The target is YhbY, a bacterial RNA-binding protein involved in ribosome assembly. The site is a patch of helical surface with adjoining loops and a little strand, where acidic and aliphatic side chains sit close together.

Target sequence: MDELEGFQRRHLRSLAHPLRPVVMIGKEGLTEAVLAKTDQELLAHELIKVRFGDWKEEKRALLAEMAEKLLAEVVGVVGHVGILFRQNREPKKRKIRVPARPRAQAGRAGGGGGAGS

Starting antibody Fv: VH: QVQLVQSGAEVKKPGASVKVSCKASGYTFTHYVISWVRQAPGQGIEWMGWISARSGRTNYAQKVQGRVTMTTDRSTSTAYMDLRSLRSDDTAVYYCARHLLYIPPFLWEEELRWVWGQGTTVTVSS VL: DVVMTQSPLSLPVTLGQPASISCRSSQSLQDGLGSNGLNWFQQRPGQSPRRLIYKVSERDSGVPDRFSGSGSGTDFTLKISRVEAEDVGFYYCMQDLNGTYTFGGGTKVEIK

Structure prediction before any mutation:
Amino acid sequence: MDELEGFQRRHLRSLAHPLRPVVMIGKEGLTEAVLAKTDQELLAHELIKVRFGDWKEEKRALLAEMAEKLLAEVVGVVGHVGILFRQNREPKKRKIRVPARPRAQAGRAGGGGGAGS
Amino acid sequence: QVQLVQSGAEVKKPGASVKVSCKASGYTFTHYVISWVRQAPGQGIEWMGWISARSGRTNYAQKVQGRVTMTTDRSTSTAYMDLRSLRSDDTAVYYCARHLLYIPPFLWEEELRWVWGQGTTVTVSS
Amino acid sequence: DVVMTQSPLSLPVTLGQPASISCRSSQSLQDGLGSNGLNWFQQRPGQSPRRLIYKVSERDSGVPDRFSGSGSGTDFTLKISRVEAEDVGFYYCMQDLNGTYTFGGGTKVEIK
């Protein structure tokens, strides 16, 4: 999966809105158990929410570390909830469609600015 | 097939800089980090740092902090290591390696494996 | 910084006999669930390094089962149950605590 573009992140954020957090970051931070749980949830759902019950001042740094370790993308942060996405590698197992970039159009249609020409 | 191909040998004088390249192929470049290590003649392996191809974040070994800059070019799937203010004790074979920072339980075996470049000899002599 | 100390520095072995290499860290490599970020690498003469073991005891794909790792906290061991000619070379432990890596000084394994 290639790196997400801004419009793709916005799309995924909208899909994440009704989701409940499935991972909690407590006092012990990013433990092996937290990383393993997050990996399992990403495999199952592709798009998940992570709640920061502790480490709230560091949430963006911890979320970035999770994403790098788990080969996931940070989609956004809302309050003390981070949003992660990792597409399944096998296309037939994918649950979340990521919109494609429109191809560049051949040439510009029309003339200069306006009909007065 | 996953492959890392490094730039050729370099001979430098003390005080100069060297920039070694590491061109990656056969995998999704932005899914991994690239570590750089070095091995002086007859010596062990010394880790110099890694760079995330996804984010551009770096983590440098304290011994080379301030003298090293690691970068990537995603359009060419190439990692670079720039070492400045060279000294004779920087003479070594430099290796790049592609690897993961965390090993999840459900990844393919080939993705877990460290993949190494062939090495680049840098000789620093007056 | 975490310092990794290996022993012995040189290990002459007889073919078919076991070999054991020790690695000590200056601080515990254990995380909150008892996991340890300790890896073992092999470097055969004239070759790039190859990881053999990760997470103390997990063998990488294609690594023969005669290689095993054990240990916890600050003390770790790599064992070769029966040394073969292809096992000649250098062996390095490496810690990966907190995303900063440190290699041990290495152990040369050679056939006597």
């Amino acid at each position: 999966m290639d790196e997400l573009e801004g419009f793709q992140r916005r799309h995924l954020r909208s899909l994440a809105h009704p989701l409940r957090p499935v991972v909690m970051i407590g006092k012990e931070g990013l433990t092996e158990a937290v990383l393993a749980k997050t990996d399992q949830e990403l495999l199952a759902h592709e798009l998940i929410k992570v709640r920061f019950g502790d480490w709230k001042e560091e949430k963006r740094a911890l979320l970035a570390e999770m994403a790098e370790k788990l080969l996931a993308e940070v989609v956004g942060v809302v309050g003390h909830v981070g949003i992660l996405f990792r597409q399944n590698r096998e296309p037939k197992k994918r649950k979340i469609r990521v919109p494609a970039r429109p191809r560049a159009q051949a040439g510009r249609a029309g003339g200069g600015g306006g009909a007065g020409s | 097939q996953v492959q890392l191909v490094q730039s050729g040998a370099e001979v430098k004088k003390p005080g100069a800089s060297v920039k070694v390249s590491c061109k990656a192929s056969g995998y999704t470049f932005t899914h991994y980090v690239i570590s750089w290590v070095r091995q002086a003649p007859g010596q062990g392996i010394e880790w110099m740092g890694w760079i995330s191809a996804r984010s551009g974040r770096t983590n440098y070994a304290q011994k080379v902090q301030g003298r090293v800059t690691m970068t990537t070019d995603r359009s060419t799937s190439t990692a670079y290591m720039d070492l400045r203010s060279l000294r004779s004790d920087d003479t070594a074979v430099y290796y790049c390696a592609r690897h993961l920072l965390y090993i999840p339980p459900f990844l393919w075996e080939e993705e877990l494996r460290w993949v190494w470049g062939q090495g680049t000899t840098v000789t620093v002599s007056s | 910084d975490v310092v990794m100390t290996q022993s012995p520095l040189s290990l002459p072995v007889t073919l078919g006999q076991p070999a054991s290499i020790s690695c000590r860290s200056s601080q515990s490599l254990q995380d909150g669930l008892g996991s340890n970020g300790l890896n073992w690498f092999q470097q055969r003469p004239g070759q790039s390094p190859r990881r053999l073991i990760y997470k103390v005891s997990e063998r990488d794909s294609g690594v023969p089962d005669r290689f095993s790792g054990s240990g916890s906290g600050t003390d770790f061991t790599l064992k070769i149950s029966r040394v073969e000619a292809e096992d000649v070379g250098f062996y390095y432990c490496m810690q990966d605590l907190n995303g900063t890596y440190t290699f041990g000084g290495g152990t040369k394994v050679e056939i006597k």

Heavy and light chain residues carry the prefixes H: and L:, target residues have none, and numbering is sequential along each chain. The structures and effects on binding are a model's educated guesses, with no measurements behind them. Each variant is compared with the baseline, the best design so far. That is initially the starting Fv, which the model cannot place reliably on the target.

H:V33A + H:Y102W gives a far better predicted binder and becomes the baseline. There is now a defined pose, in which H:W102 of CDR-H3 hydrogen bonds to E32 and lies against L35, A36, D39, K69 and L70. An indole suits such a spot, offering a broad nonpolar face and an NH for a carboxylate. H:A33 in CDR-H1 makes no consistent contact, but it could help indirectly, so the credit can't be divided.

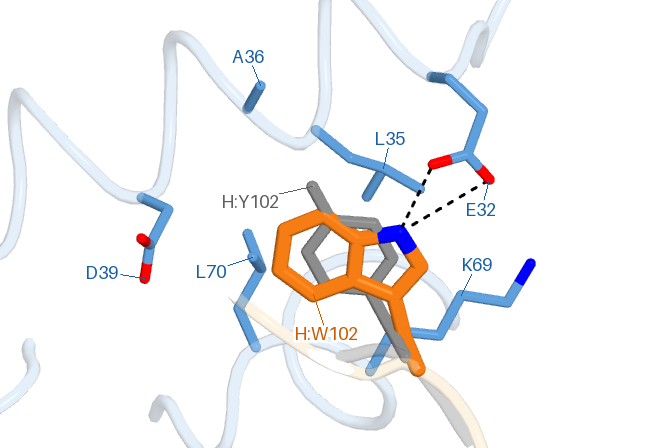
H:Y102W among E32, L35, A36, D39, K69 and L70, with the old side chain gray, the new one orange and target residues blue. Here and below, any dashes link polar atoms that lie close in one sampled model; the discussion ignores those that don't recur across predictions.

H:W108Y + L:L33Y is predicted to destabilize the complex. Before, H:W108 in CDR-H3 rests on R89, and L:L33 in CDR-L1 on E32 and A33. Neither tyrosine keeps a stable contact, so packing is lost in two places and either could be responsible.

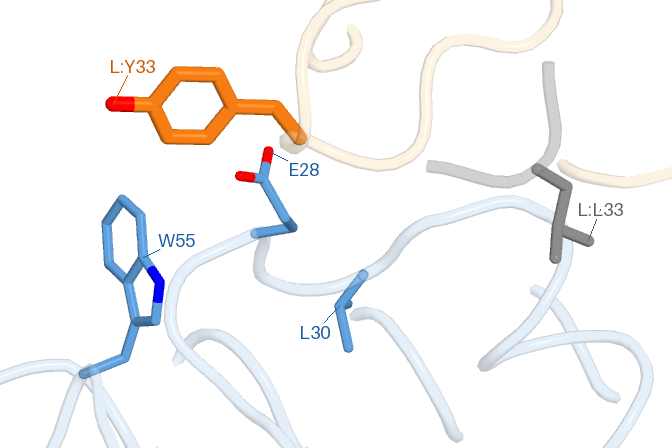
L:L33Y with E28, L30 and W55, the old binder superimposed on the new pose.

L:L33I is predicted to be beneficial and is carried forward. Isoleucine covers E32 and A33 just as leucine does, while H:R57 in CDR-H2 picks up packing against E65. The β-branched side chain may settle the loop differently, but the local contacts don't account for the gain.

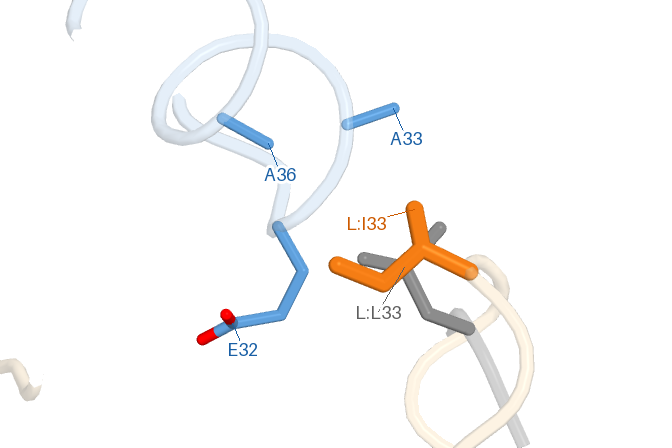
L:L33I beside E32, A33 and A36.

H:R57K makes a poorer predicted binder. The arginine packs against E65 and forms a salt bridge with E68, whereas lysine holds on to neither. Since the charge is unchanged, the reach and hydrogen-bonding geometry of the guanidinium probably matter.

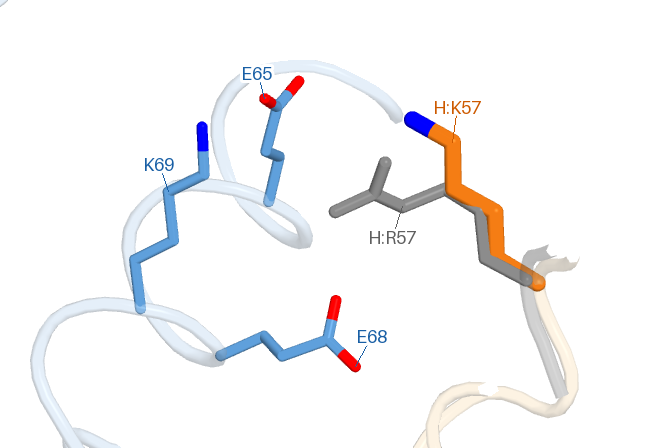
H:R57K near E65, E68 and K69.

H:R54N + L:I33F is predicted to be strongly deleterious. In the baseline, H:R54 of CDR-H2 hydrogen bonds to the backbone of A67 and A72, lies along A67 and E68, and pairs with E73. Asparagine only packs against L71, and L:F33 sits on T31 and A33, leaving E32. The pose moves: H:H31 trades L71 for R89, H:R57 loses E65, and framework residue H:R74 loses its salt bridge to E3. Losing the arginine's network is a plausible cause, though the phenylalanine may contribute.

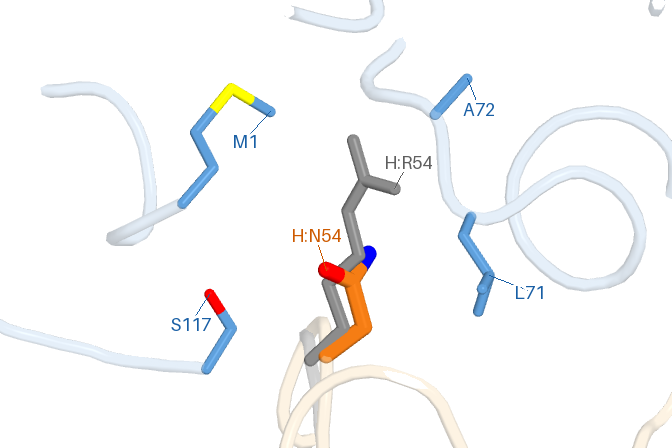
H:R54N with M1, L71, A72 and S117, the old binder superimposed on the new pose.

L:D31N is predicted to be deleterious. This CDR-L1 aspartate sits against E32, so removing its negative charge would ordinarily be expected to relieve repulsion. Asparagine keeps the packing, and the contacts leave the result unexplained.

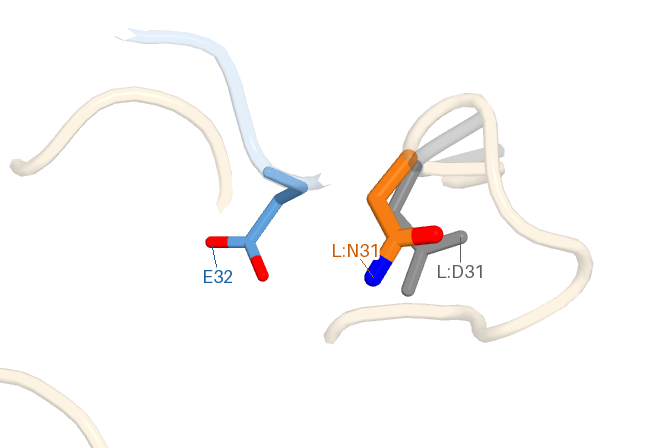
L:D31N next to E32.

With L:D31S + L:I33V, the Fv is a poorer predicted binder. Serine only grazes E32, valine has no lasting hold on E32 or A33, and H:R57 comes off E65. Both side chains are smaller, and together they seem to loosen CDR-L1's contact with the helix.

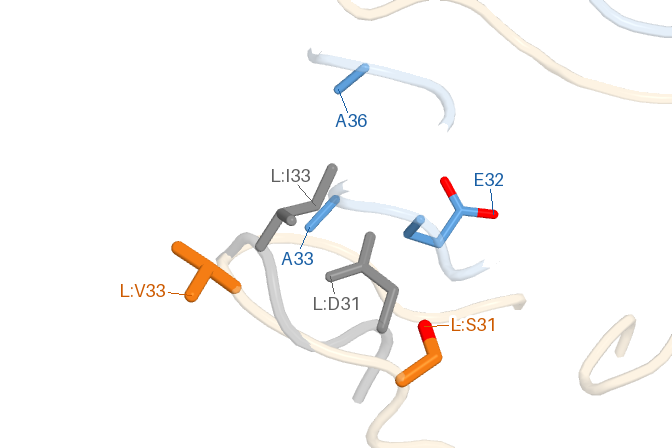
L:D31S + L:I33V near E32, A33 and A36.

H:S55R + H:W102I is predicted to destabilize the complex severely, and no reliable pose remains. The pair removes both the CDR-H2 serine that hydrogen bonds to E68 and the indole between E32 and L70. Isoleucine has neither a ring nor a side-chain donor, and arginine may be too large for the serine's place, but their effects can't be separated.

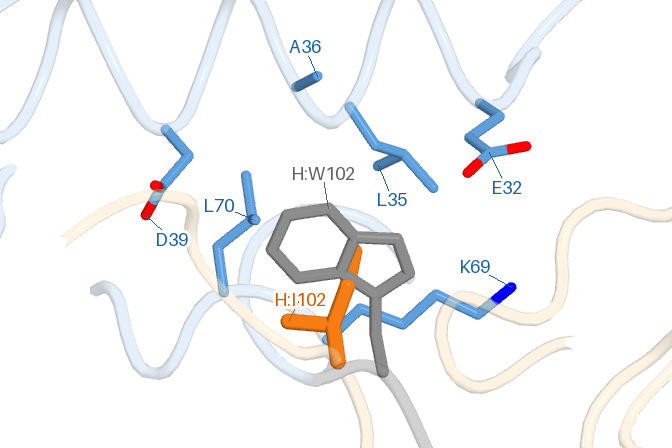
H:W102I with E32, L35, A36, D39, K69 and L70.

H:R54L + H:F106N yields a much poorer predicted binder. Leucine cannot make the arginine's polar bonds and merely brushes A67, A72 and E73. In CDR-H3, asparagine gives up the phenylalanine's hydrophobic contact with L43. The Fv shifts, and although H:W102 gains packing on E32, L:I33 and H:R57 both lose packing.

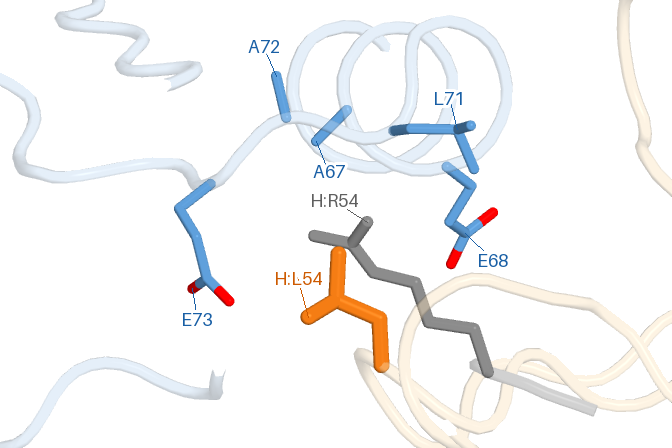
H:R54L beside A67, E68, L71, A72 and E73.

H:R54L alone is predicted to be deleterious. Leucine still lies against E68, but the backbone hydrogen bonds and the E73 salt bridge are gone, suggesting that packing is only part of the arginine's job. The penalty is milder than for the preceding pair, which implies that H:F106N adds a cost of its own there.

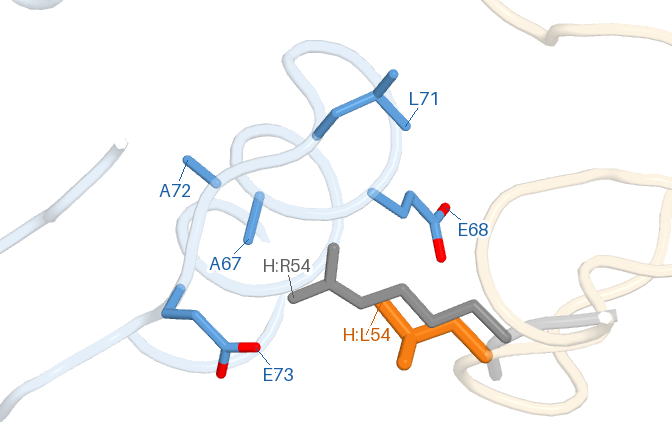
The single mutation H:R54L among A67, E68, L71, A72 and E73.

H:W102H is predicted to destabilize the complex greatly. Histidine keeps the hydrogen bond to E32 and the packing on L35 and K69, but no longer covers A36, D39 or L70. H:P105 gains a contact with D39. Apparently the hydrogen bond is not enough without the larger ring's coverage.

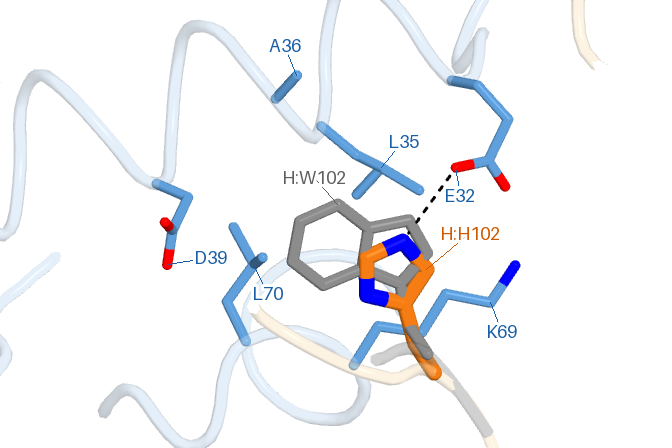
H:W102H among E32, L35, A36, D39, K69 and L70.

H:W102F is a far poorer predicted binder, with no trustworthy pose. Phenylalanine is aromatic, but it is smaller than tryptophan and has no donor for E32. Taken with histidine, this suggests that the position needs both size and hydrogen bonding.

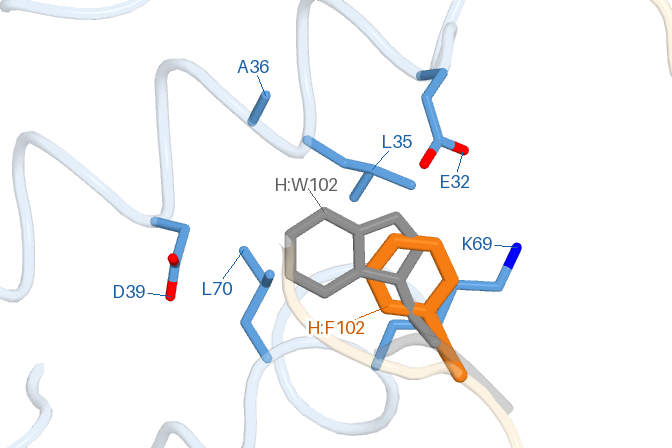
H:W102F with E32, L35, A36, D39, K69 and L70.

H:P105L is predicted to stabilize the complex and joins the baseline. The CDR-H3 proline makes only glancing contact with D39. Leucine forms a backbone hydrogen bond to D39 and packs against L43, which fits with freeing an amide NH that proline lacks and adding hydrophobic reach. Elsewhere, H:L100 gains L71, H:P104 gains L70, and H:H31 hydrogen bonds to the M1 backbone.

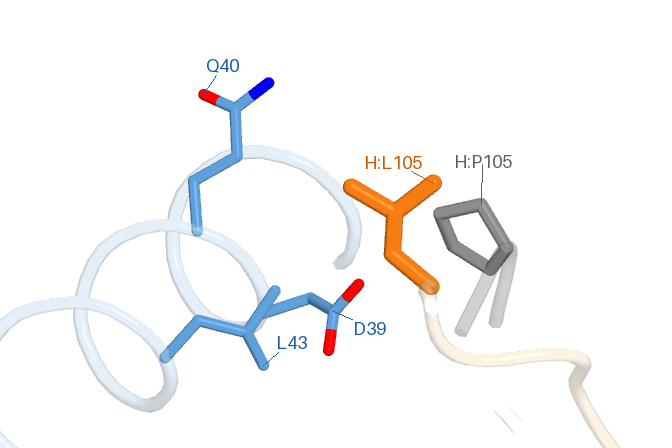
H:P105L next to D39, Q40 and L43.

H:W108Y alone is predicted to be neutral, so tryptophan stays. Tyrosine rests on R89 as tryptophan does, and either ring seems adequate. This points toward L:L33Y as the problem in the earlier pair, although the baseline has changed since then.

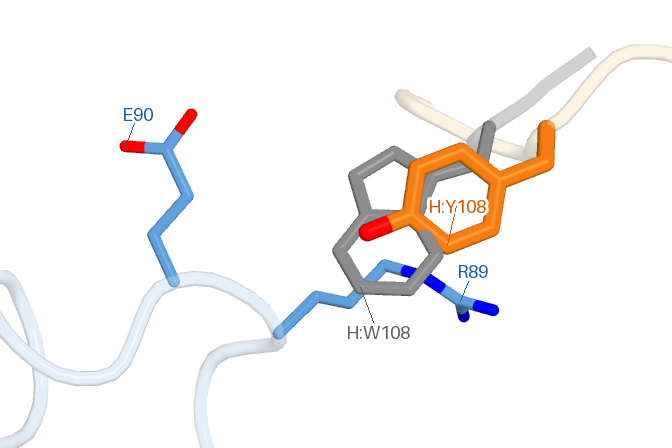
H:W108Y near R89 and E90.

H:P104E is predicted to be highly deleterious, leaving the model unable to place the Fv with confidence. This CDR-H3 proline sits on L70 and L71. Glutamate would put a charge against those leucines, on an already acidic surface, and would remove a constraint on the loop's backbone. Either could explain the loss.

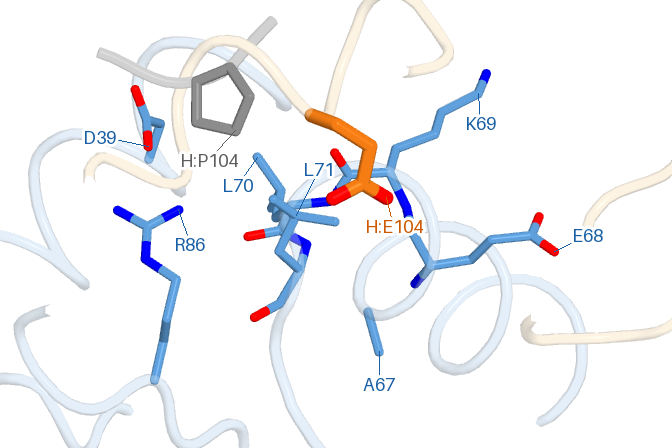
H:P104E with D39, A67, E68, K69, L70, L71 and R86, the variant superimposed on the baseline's pose.

H:W102Y + L:I33G produces a poorer predicted binder. Tyrosine still hydrogen bonds to E32 and packs against E32, L35, K69 and L70, but misses A36 and D39. Glycine gives up E32 and A33 and hardly reaches T31. H:L105 also loses L43, and H:H31 loses M1. Tyrosine's combination of ring and donor may be why a pose survives, but the penalty can't be assigned to either mutation.

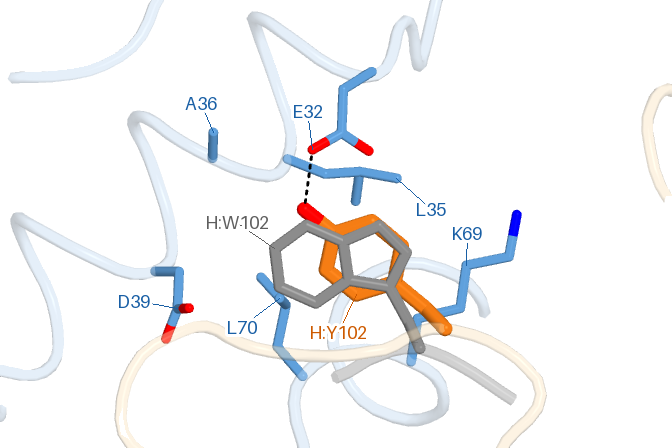
H:W102Y among E32, L35, A36, D39, K69 and L70.

H:L107V + L:I33S leaves predicted binding about the same and is not kept. H:L107 in CDR-H3 is marginal to begin with, skimming L71 and R89, and valine skims only R89. Serine retains E32 but not A33. H:F106 gains R89 and E90 while H:P104 loses L70 and L71, so gains and losses may cancel. In this combination, at least, L:33 needn't be hydrophobic.

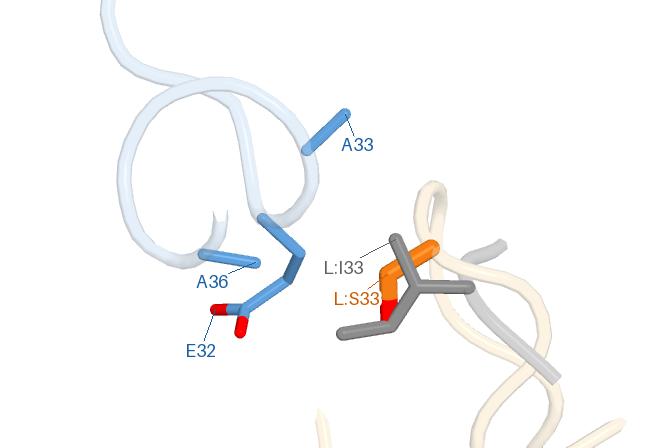
L:I33S beside E32, A33 and A36.

The best design overall is H:V33A + H:Y102W + H:P105L + L:L33I, a far better predicted binder than the start, with a confidently modelled interface.

Final sequence: VH: QVQLVQSGAEVKKPGASVKVSCKASGYTFTHYAISWVRQAPGQGIEWMGWISARSGRTNYAQKVQGRVTMTTDRSTSTAYMDLRSLRSDDTAVYYCARHLLWIPLFLWEEELRWVWGQGTTVTVSS VL: DVVMTQSPLSLPVTLGQPASISCRSSQSLQDGIGSNGLNWFQQRPGQSPRRLIYKVSERDSGVPDRFSGSGSGTDFTLKISRVEAEDVGFYYCMQDLNGTYTFGGGTKVEIK

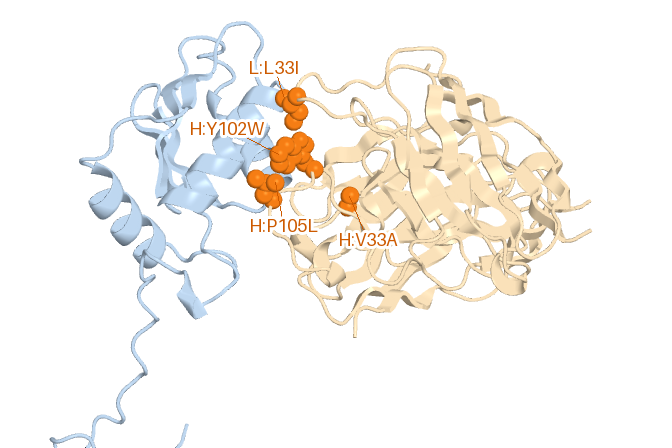
The final complex, with the target pale blue, the binder pale orange and side chains that differ from the start shown as orange spheres.

For this target, the predictions favor a largely hydrophobic CDR-H3 anchored by tryptophan at H:102, which hydrogen bonds to E32 while covering L35, A36, D39, K69 and L70. Alongside it, they favor proline at H:104 over L70 and L71, leucine at H:105 for D39 and L43, and probably phenylalanine at H:106, also on L43. Either tryptophan or tyrosine serves at H:108 against R89, which also pairs with H:E111.

In CDR-H2, the predictions favor arginine at H:54, bonding to the backbone of A67 and A72, and at H:57, pairing with E68. H:S52 and H:S55 also hydrogen bond to E68, though neither is tested alone. On the light chain, isoleucine is preferred to leucine at L:33, serine is tolerated in one combination, and aspartate is preferred to asparagine at L:31 despite the nearby E32.

The changes to avoid, by these predictions, are a smaller or donor-free side chain at H:102, glutamate at H:104, and replacing either of those arginines, even with lysine at H:57. Aromatics at L:33 are also suspect, though they appear only in paired mutations.